# Fitting a minibinder to a CinA C-terminal domain

A protein surface where helices give way to loops poses a double problem. Its nonpolar side chains gain from being covered, but its exposed backbone and polar groups are already hydrogen bonded to water, and a binder that displaces that water has to offer something in return. The site considered here, on a bacterial CinA C-terminal domain-containing protein, mixes both kinds of chemistry. All the structures and outcomes described are predicted by a model, and none is measured in the laboratory.

Target sequence: MSETDFRSLCEKVFAHLAARDLRLVTVESCTGGMICAALTDIAGSSSVIEGGLVTYSNALKNSAAGVPEETLVRYGAVSEETAQAMAEGALCHAADASVAVSVTGIAGPDGGSADKPVGTVCFGLAIFPGKAISERHIFSGDRAAVRNATVRHALEMVLKV

Starting minibinder, 63 residues: MLEYIVKTESGHTIRLELRESKLGKAFKAYSTDSDEPFSESETKTALKYRKILKEEAERRDAQ

Predicted structure:
């Protein structure tokens, strides 16, 4: 595996959270656990990383992260509304986490539409008990490039907490 | 349902609640008398009392 090296960025995230006495939970879809994996590769990360949920299907977004079925029906799995619900739901139920970052997107090569082309990724970021903020980005490149860009951007969002 | 009601330094009241949901224990916090977003100090208070609620729930479950 070539090193898509998130180590430096993850070390910054770790230091940032530790300095603020914050613990992070991730809620991932299109990245398949890559964010949590990158963060937990840092020795000592258990002090600031609570863990992660990988909610790849809509059913799991509902049953594990508490995303309302109506949100999924109305806005779709790849939406700012769903990303917000993923982050907020994780914080409601992960009582040892204070920050949640969520990602849901279309890594391709299939699954895009005119309104949500391949490369569309929505992000959520929440600090308990506040409402999540969200972002929507369209990344270029193939499936691996979109997933890697998503990991990088999620980590950068956590640094702004 | 377990809860704490806390009056902040600014005089606002924050309610911390523990409810049962289909996903297990769900923790929520909100202001009872303001629609403003939580300040940094109110957020720290909410996190503190969520931990207290969690510990109390664990003590009750261990009986």
């Amino acid at each position: 595996m070539s090193e898509t090296d998130f180590r430096s960025l993850c070390e910054k995230v770790f230091a940032h959270l530790a300095a603020r006495d914050l613990r992070l939970v991730t809620v991932e879809s299109c990245t398949g656990g890559m964010i949590c994996a990158a963060l937990t590769d840092i020795a000592g990360s258990s002090s600031v990383i609570e863990g992660g949920l990988v909610t790849y299907s809509n059913a799991l977004k509902n049953s594990a992260a508490g995303v309302p079925e109506e949100t999924l029906v109305r806005y779709g799995a790849v939406s700012e509304e769903t990303a917000q619900a993923m982050a907020e739901g994780a914080l409601c139920h992960a009582a040892d986490a204070s920050v949640a970052v969520s990602v849901t997107g279309i890594a391709g090569p299939d699954g895009g539409s005119a309104d949500k082309p391949v490369g569309t990724v929505c992000f959520g970021l929440a600090i308990f008990p506040g409402k999540a903020i969200s972002e929507r980005h369209i990344f270029s490149g193939d499936r691996a490039a979109v997933r890697n860009a998503t990991v990088r951007h999620a980590l950068e969002m956590v640094l702004k907490v | 349902m377990l809860e704490y009601i806390v009056k902040t330094e600014s005089g606002h009241t924050i309610r911390l609640e523990l409810r049962e949901s289909k996903l297990g224990k769900a923790f929520k916090a909100y202001s009872t008398d303001s629609d403003e977003p939580f300040s940094e100090s109110e957020t720290k208070t909410a996190l503190k009392y969520r931990k207290i609620l969690k510990e109390e729930a664990e003590r009750r479950d261990a009986q």

On the target, the site includes helical residues N62 to A64 and L91 to H93, the loop from A94 to S98, and a second loop bearing F128 and P129. The binder's third strand runs past target H93 and C92 toward F128, while its helix faces both loops. Each trial makes one or more substitutions in the parent, meaning the best design so far, and is compared with that parent.

## The strand and helix beside the target's loops

Trial 1 makes A29S, which comes out behind in the prediction. Binder A29, on the third strand, rests against target F128 and P129. Serine keeps those contacts and adds a hydrogen bond to the P129 backbone. Elsewhere, binder L16 gains contact with target F128 and binder F38 with target G130, but binder F27 loses its contact with F128. That loss, or the cost of taking a hydroxyl out of water, may outweigh the gains. An added hydrogen bond does not guarantee a better design.

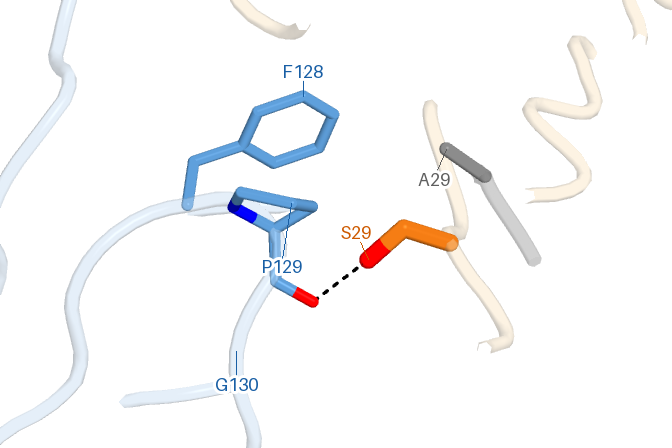
Binder A29S beside target F128, P129 and G130, with the old side chain in gray, the new one in orange and target residues in blue. Throughout, dashed lines are the polar contacts of just the one model drawn; the description keeps to bonds found in a majority of the models.

In trial 2, R50N falls far behind the parent. From the binder's helix, R50 lies along target A95 and F128 and hydrogen bonds to the backbone of A95 and A97. With asparagine, the model cannot place the binder reliably. Asparagine can donate hydrogen bonds too, but it is uncharged and probably too short to reach these partners.

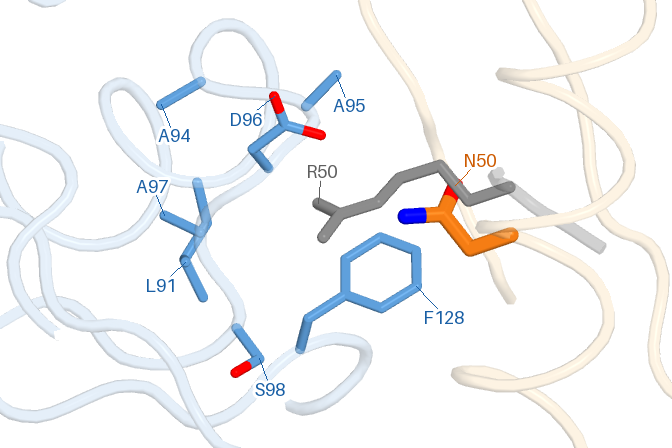
Binder R50N with target L91, the A94 to S98 loop and F128.

Trial 3 tests R50A, and the prediction again puts the variant far behind. Alanine has neither a donor group nor a long stem to lay against target A95 and F128, and no dependable binding mode emerges. Taken with asparagine, this suggests that the position needs reach as well as polarity.

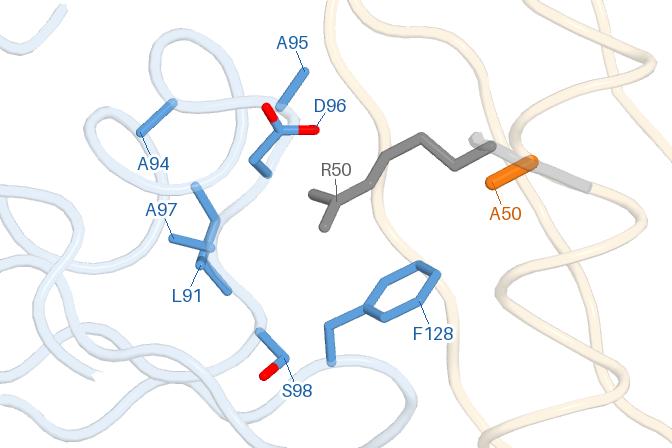
Binder R50A with target L91, residues A94 to S98 and F128.

Trial 4 combines K25D and K28R and comes out behind. Both are on the binder's third strand. Position 25 only grazes target C92 and H93, whether it is lysine or aspartate, and R28 lies against C92 as K28 does. The visible change is that binder L23 loses contact with target A64. These contacts say little about the cause, and neither substitution can be singled out.

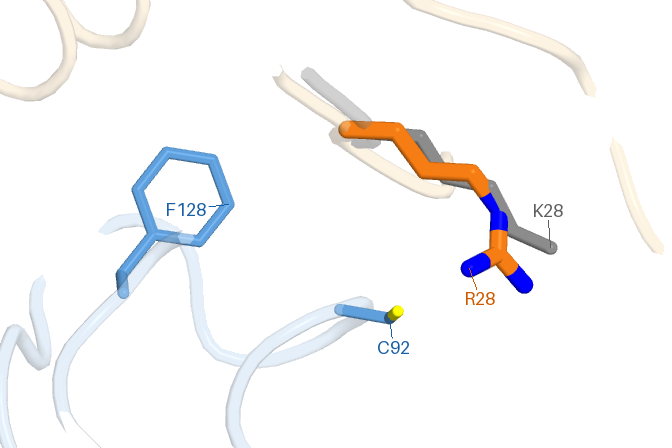
Binder K28R near target C92 and F128.

G24P and A46V, made together in trial 5, finish far behind in the prediction. In the parent, binder G24 brushes target H93 from the start of the third strand, and A46 meets target P129 from the helix. The variant has no trustworthy placement. Proline restricts a backbone that glycine leaves flexible, and branched valine may crowd the space beside P129. Either could be responsible.

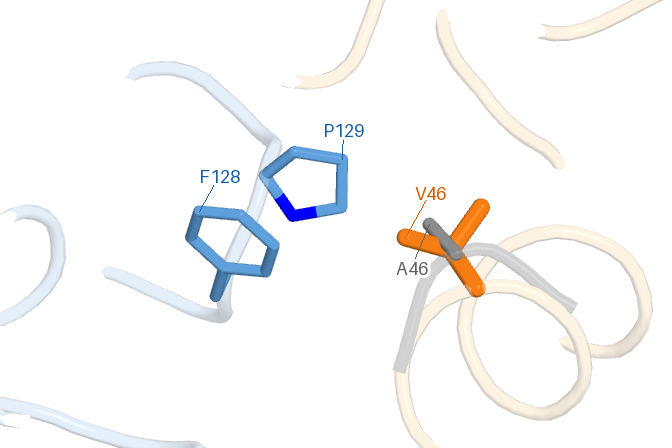
Binder A46V facing target F128 and P129.

With K28V, trial 6 comes out about level, so the parent is kept. Binder K28 lies against target C92, whereas the shorter valine only skims C92 and F128. Since both the charge and much of the contact can go with little effect, this side chain appears to contribute little.

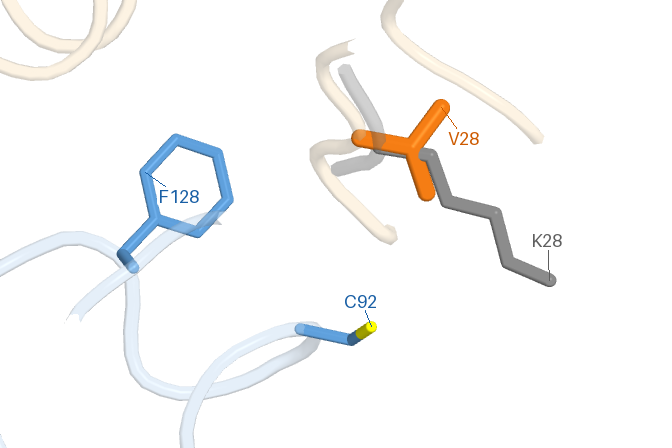
Binder K28V alongside target C92 and F128.

Trial 7 pairs K25V with K54E, and the result lands far behind. Binder K25 has only a glancing contact with target C92 and H93, but K54, on the helix, covers target A95 and forms a salt bridge with D96. The model finds no convincing arrangement for the variant. Glutamate would put a negative charge beside another, a plausible cause, although the effect of K25V is not separated from it.

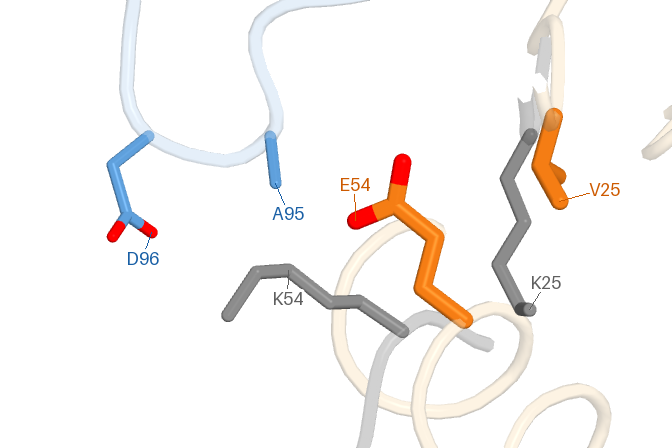
Binder K54E and K25V, shown with target A95 and D96.

## The strand beside target H93

In trial 8, the prediction places L23F behind the parent. Binder L23 nestles among target S63, A64 and H93, where two helical segments come close. With phenylalanine, the binder's position becomes uncertain. A broad, rigid ring may fit this spot less well than a branched aliphatic side chain, even though both are hydrophobic.

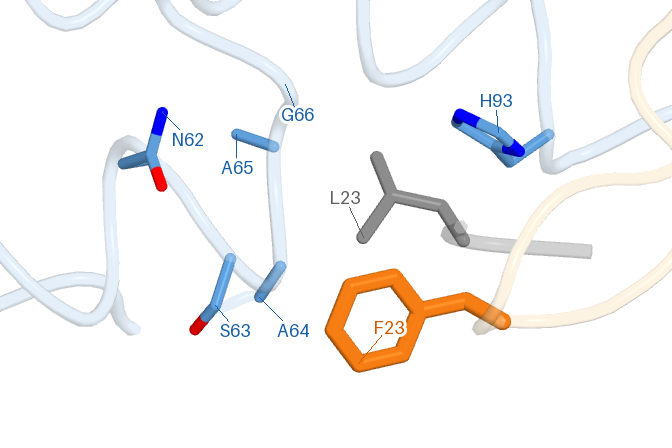
Binder L23F with target residues N62 to G66 and H93.

A26V, in trial 9, also comes out behind. The methyl group of binder A26 sits against target H93, and the valine variant yields no reliable complex. Valine generally suits a strand, so the likelier trouble is that its extra methyl groups lack room next to the histidine.

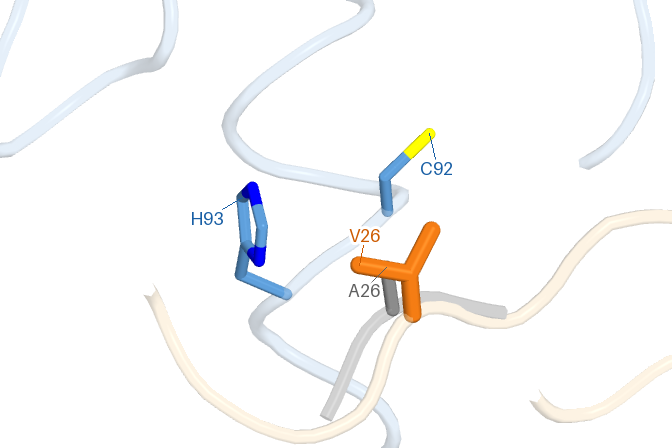
Binder A26V next to target C92 and H93.

## Around target A95 and F128

Trial 10 makes R50K, which comes out ahead in the prediction and becomes the parent. Binder K50 keeps arginine's contacts with target A95 and F128, but its hydrogen bonds go to the backbone of L91, A94 and A97 instead of A95 and A97. Binder A46 also gains contact with F128. Backbone carbonyls at the end of a helix are good partners for a positive charge, and lysine's compact ammonium group may sit among them better than arginine's flat guanidinium. Unlike asparagine and alanine, lysine retains both length and charge.

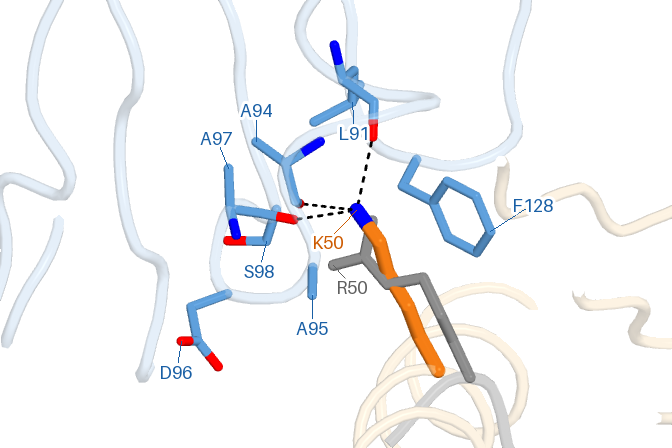
Binder R50K with target L91, the loop from A94 to S98, and F128.

F27Y moves ahead of that parent in trial 11 and is carried forward with K50. Like phenylalanine, binder Y27 forms a backbone-to-backbone hydrogen bond with target C92 and sets its ring against A95 and F128. The hydroxyl has no evident target partner, so the contacts do not explain the gain. It may simply make an exposed edge of the ring more compatible with water.

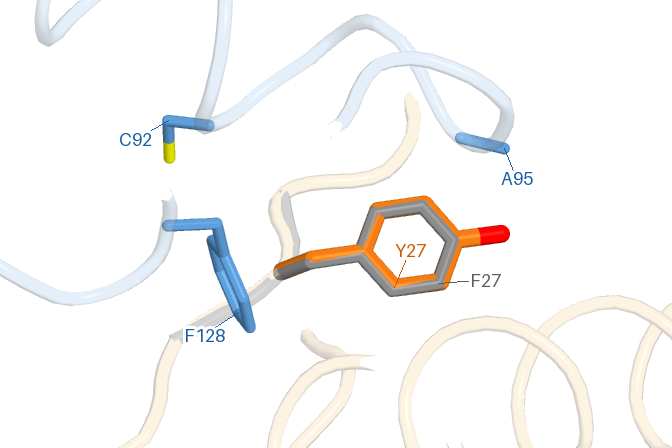
Binder F27Y with target C92, A95 and F128.

## The rim of the interface and the helix face

Trial 12 introduces R19D and comes out far behind. Neither arginine nor aspartate at this position on the binder's second strand holds a steady contact with the target. Yet binder S21 loses its hydrogen bond to target H93, and L23 loses contact with S63 and H93, while the backbone of binder K25 gains a hydrogen bond to H93. The charge reversal may shift the neighboring turn, an indirect way for a residue outside the interface to matter.

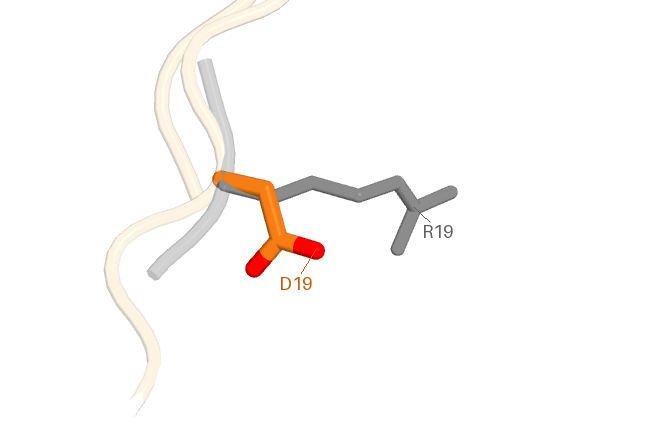
Binder R19D, with no target residue close enough to be drawn.

In trial 13, A46S trails far behind in the prediction. Binder A46 touches target F128 and P129 in this parent, but with serine the model no longer settles on a placement. The size change is small, which points to polarity: a hydroxyl would be costly to bury against these nonpolar rings. Serine also favors a helix less than alanine does.

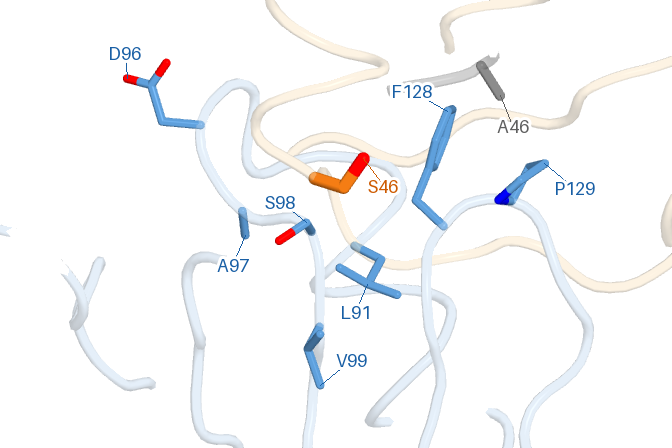
Binder A46S, laid onto the parent's pose, with target L91, D96 to V99, F128 and P129.

K22Q leaves the prediction essentially unchanged in trial 14 and is not kept. Binder K22, in a loop, hydrogen bonds to target N62 in the starting design but has no lasting target contact in the present parent. Glutamine has none either, and binder A26 loses its contact with target H93. The charge at position 22 seems to matter little.

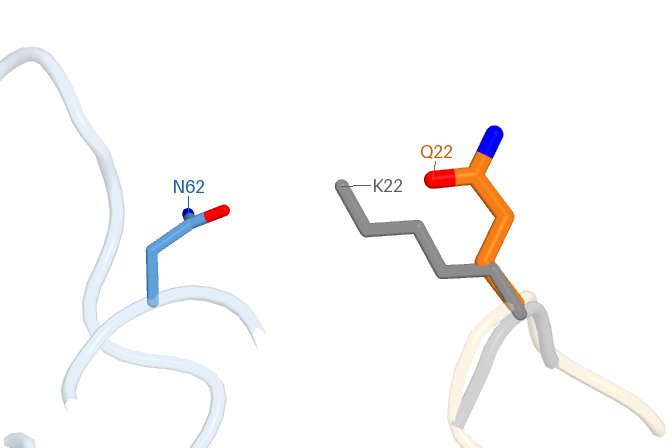
Binder K22Q near target N62.

Trial 15 joins L23A with K50Y and ends up far behind. Alanine removes most of the binder side chain that meets target S63 and H93. Tyrosine puts a bulky, neutral ring where lysine reaches the backbone of target L91, A94 and A97. No credible complex is predicted, and with both ends of the interface altered, the blame cannot be apportioned.

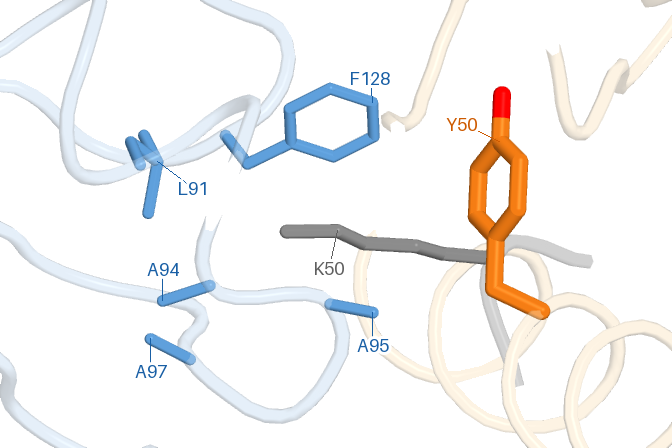
Binder K50Y with target L91, A94, A95, A97 and F128.

## Around target H93 and D96

Together, S21D and L23I come out ahead in trial 16, and both pass into the new parent. Binder D21, on the second strand, keeps serine's hydrogen bond to target H93 and now also lies against that residue. A carboxylate is a good acceptor for a histidine NH. Binder I23 meets target S63 and H93 as leucine does, and its branching near the backbone may steady the strand. The gain belongs to the pair, since neither is tested alone.

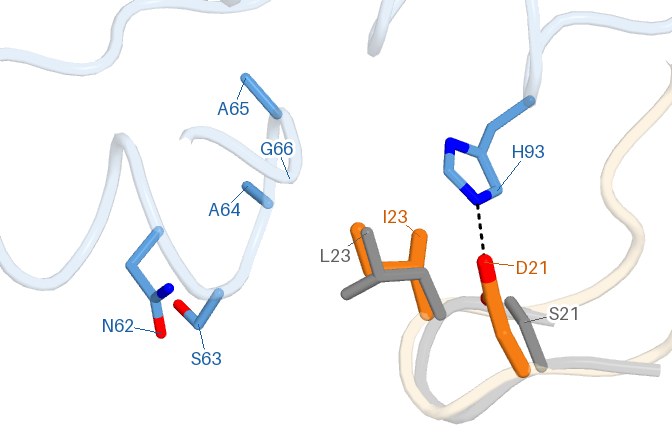
Binder L23I and S21D with target N62 to G66 and H93.

For trial 17, which combines R19D and K54G, the prediction falls far behind. Binder R19 has no steady target contact, while K54 lies against target A95 and D96 and forms the salt bridge with D96. The variant cannot be positioned with any certainty. Glycine removes that side chain and tends to weaken a helix, but R19D is already a large setback by itself in trial 12, so the cost of K54G remains unknown.

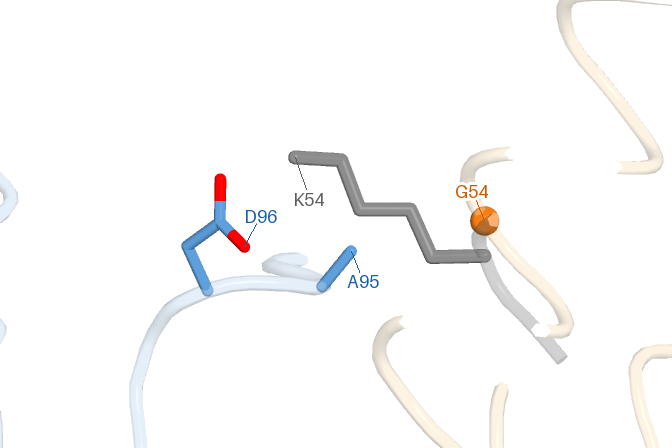
Binder K54G opposite target A95 and D96.

Trial 18 makes D21E, which comes out behind. Binder E21 still hydrogen bonds to target H93 but no longer rests against it, and binder K28 loses contact with target C92. The charge is the same, so the extra methylene probably loosens a fit that suits aspartate's shorter reach.

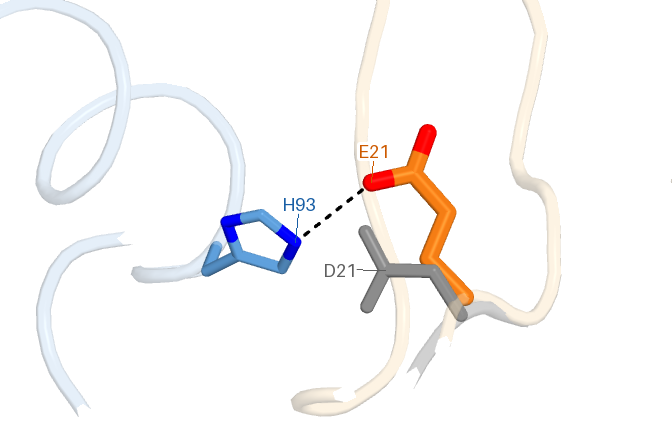
Binder D21E beside target H93.

## The whole interface

The best design is the parent from trial 16, carrying S21D, L23I, F27Y and R50K. It comes out far ahead of the starting design in the prediction, and its interface is modelled with confidence.

Final sequence: MLEYIVKTESGHTIRLELREDKIGKAYKAYSTDSDEPFSESETKTALKYKKILKEEAERRDAQ

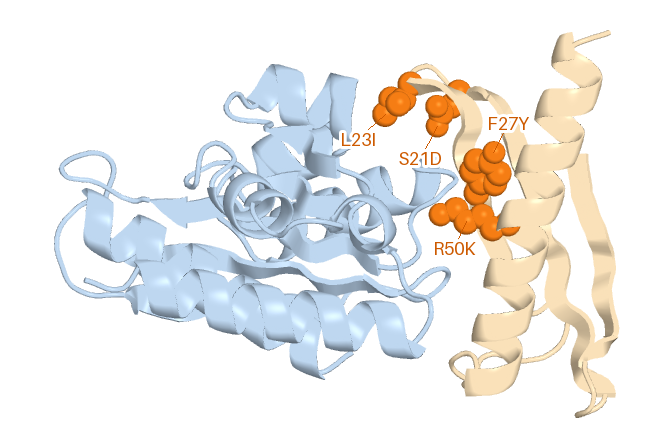
The whole final complex, with the target in pale blue, the binder in pale orange and the side chains that differ from the start as orange spheres.

Around target H93 and S63, the predictions favor a close fit of modest side chains: aspartate at binder position 21 paired with isoleucine at 23, and alanine at 26. The bulkier alternatives E21, F23 and V26 each fall behind. At binder position 27 they favor tyrosine, with its ring against target A95 and F128 and its backbone bonded to C92.

Against target F128 and P129, the predictions favor nonpolar surface. Alanine is preferred to serine at binder positions 29 and 46, while binder F38 and L47, never varied here, complete the patch. The backbone of target L91, A94 and A97 is best served by a long, positive side chain at binder position 50, with lysine ahead of arginine and short residues far behind. Binder K54 supplies the countercharge to target D96 and seems worth keeping, although it is only ever changed alongside another residue.

Binder positions 22 and 28 tolerate glutamine and valine, respectively. What the predictions discourage is added bulk near target H93, serine against F128 and P129, a shortened side chain at binder position 50, and aspartate in place of binder R19, even though that residue makes no steady contact with the target.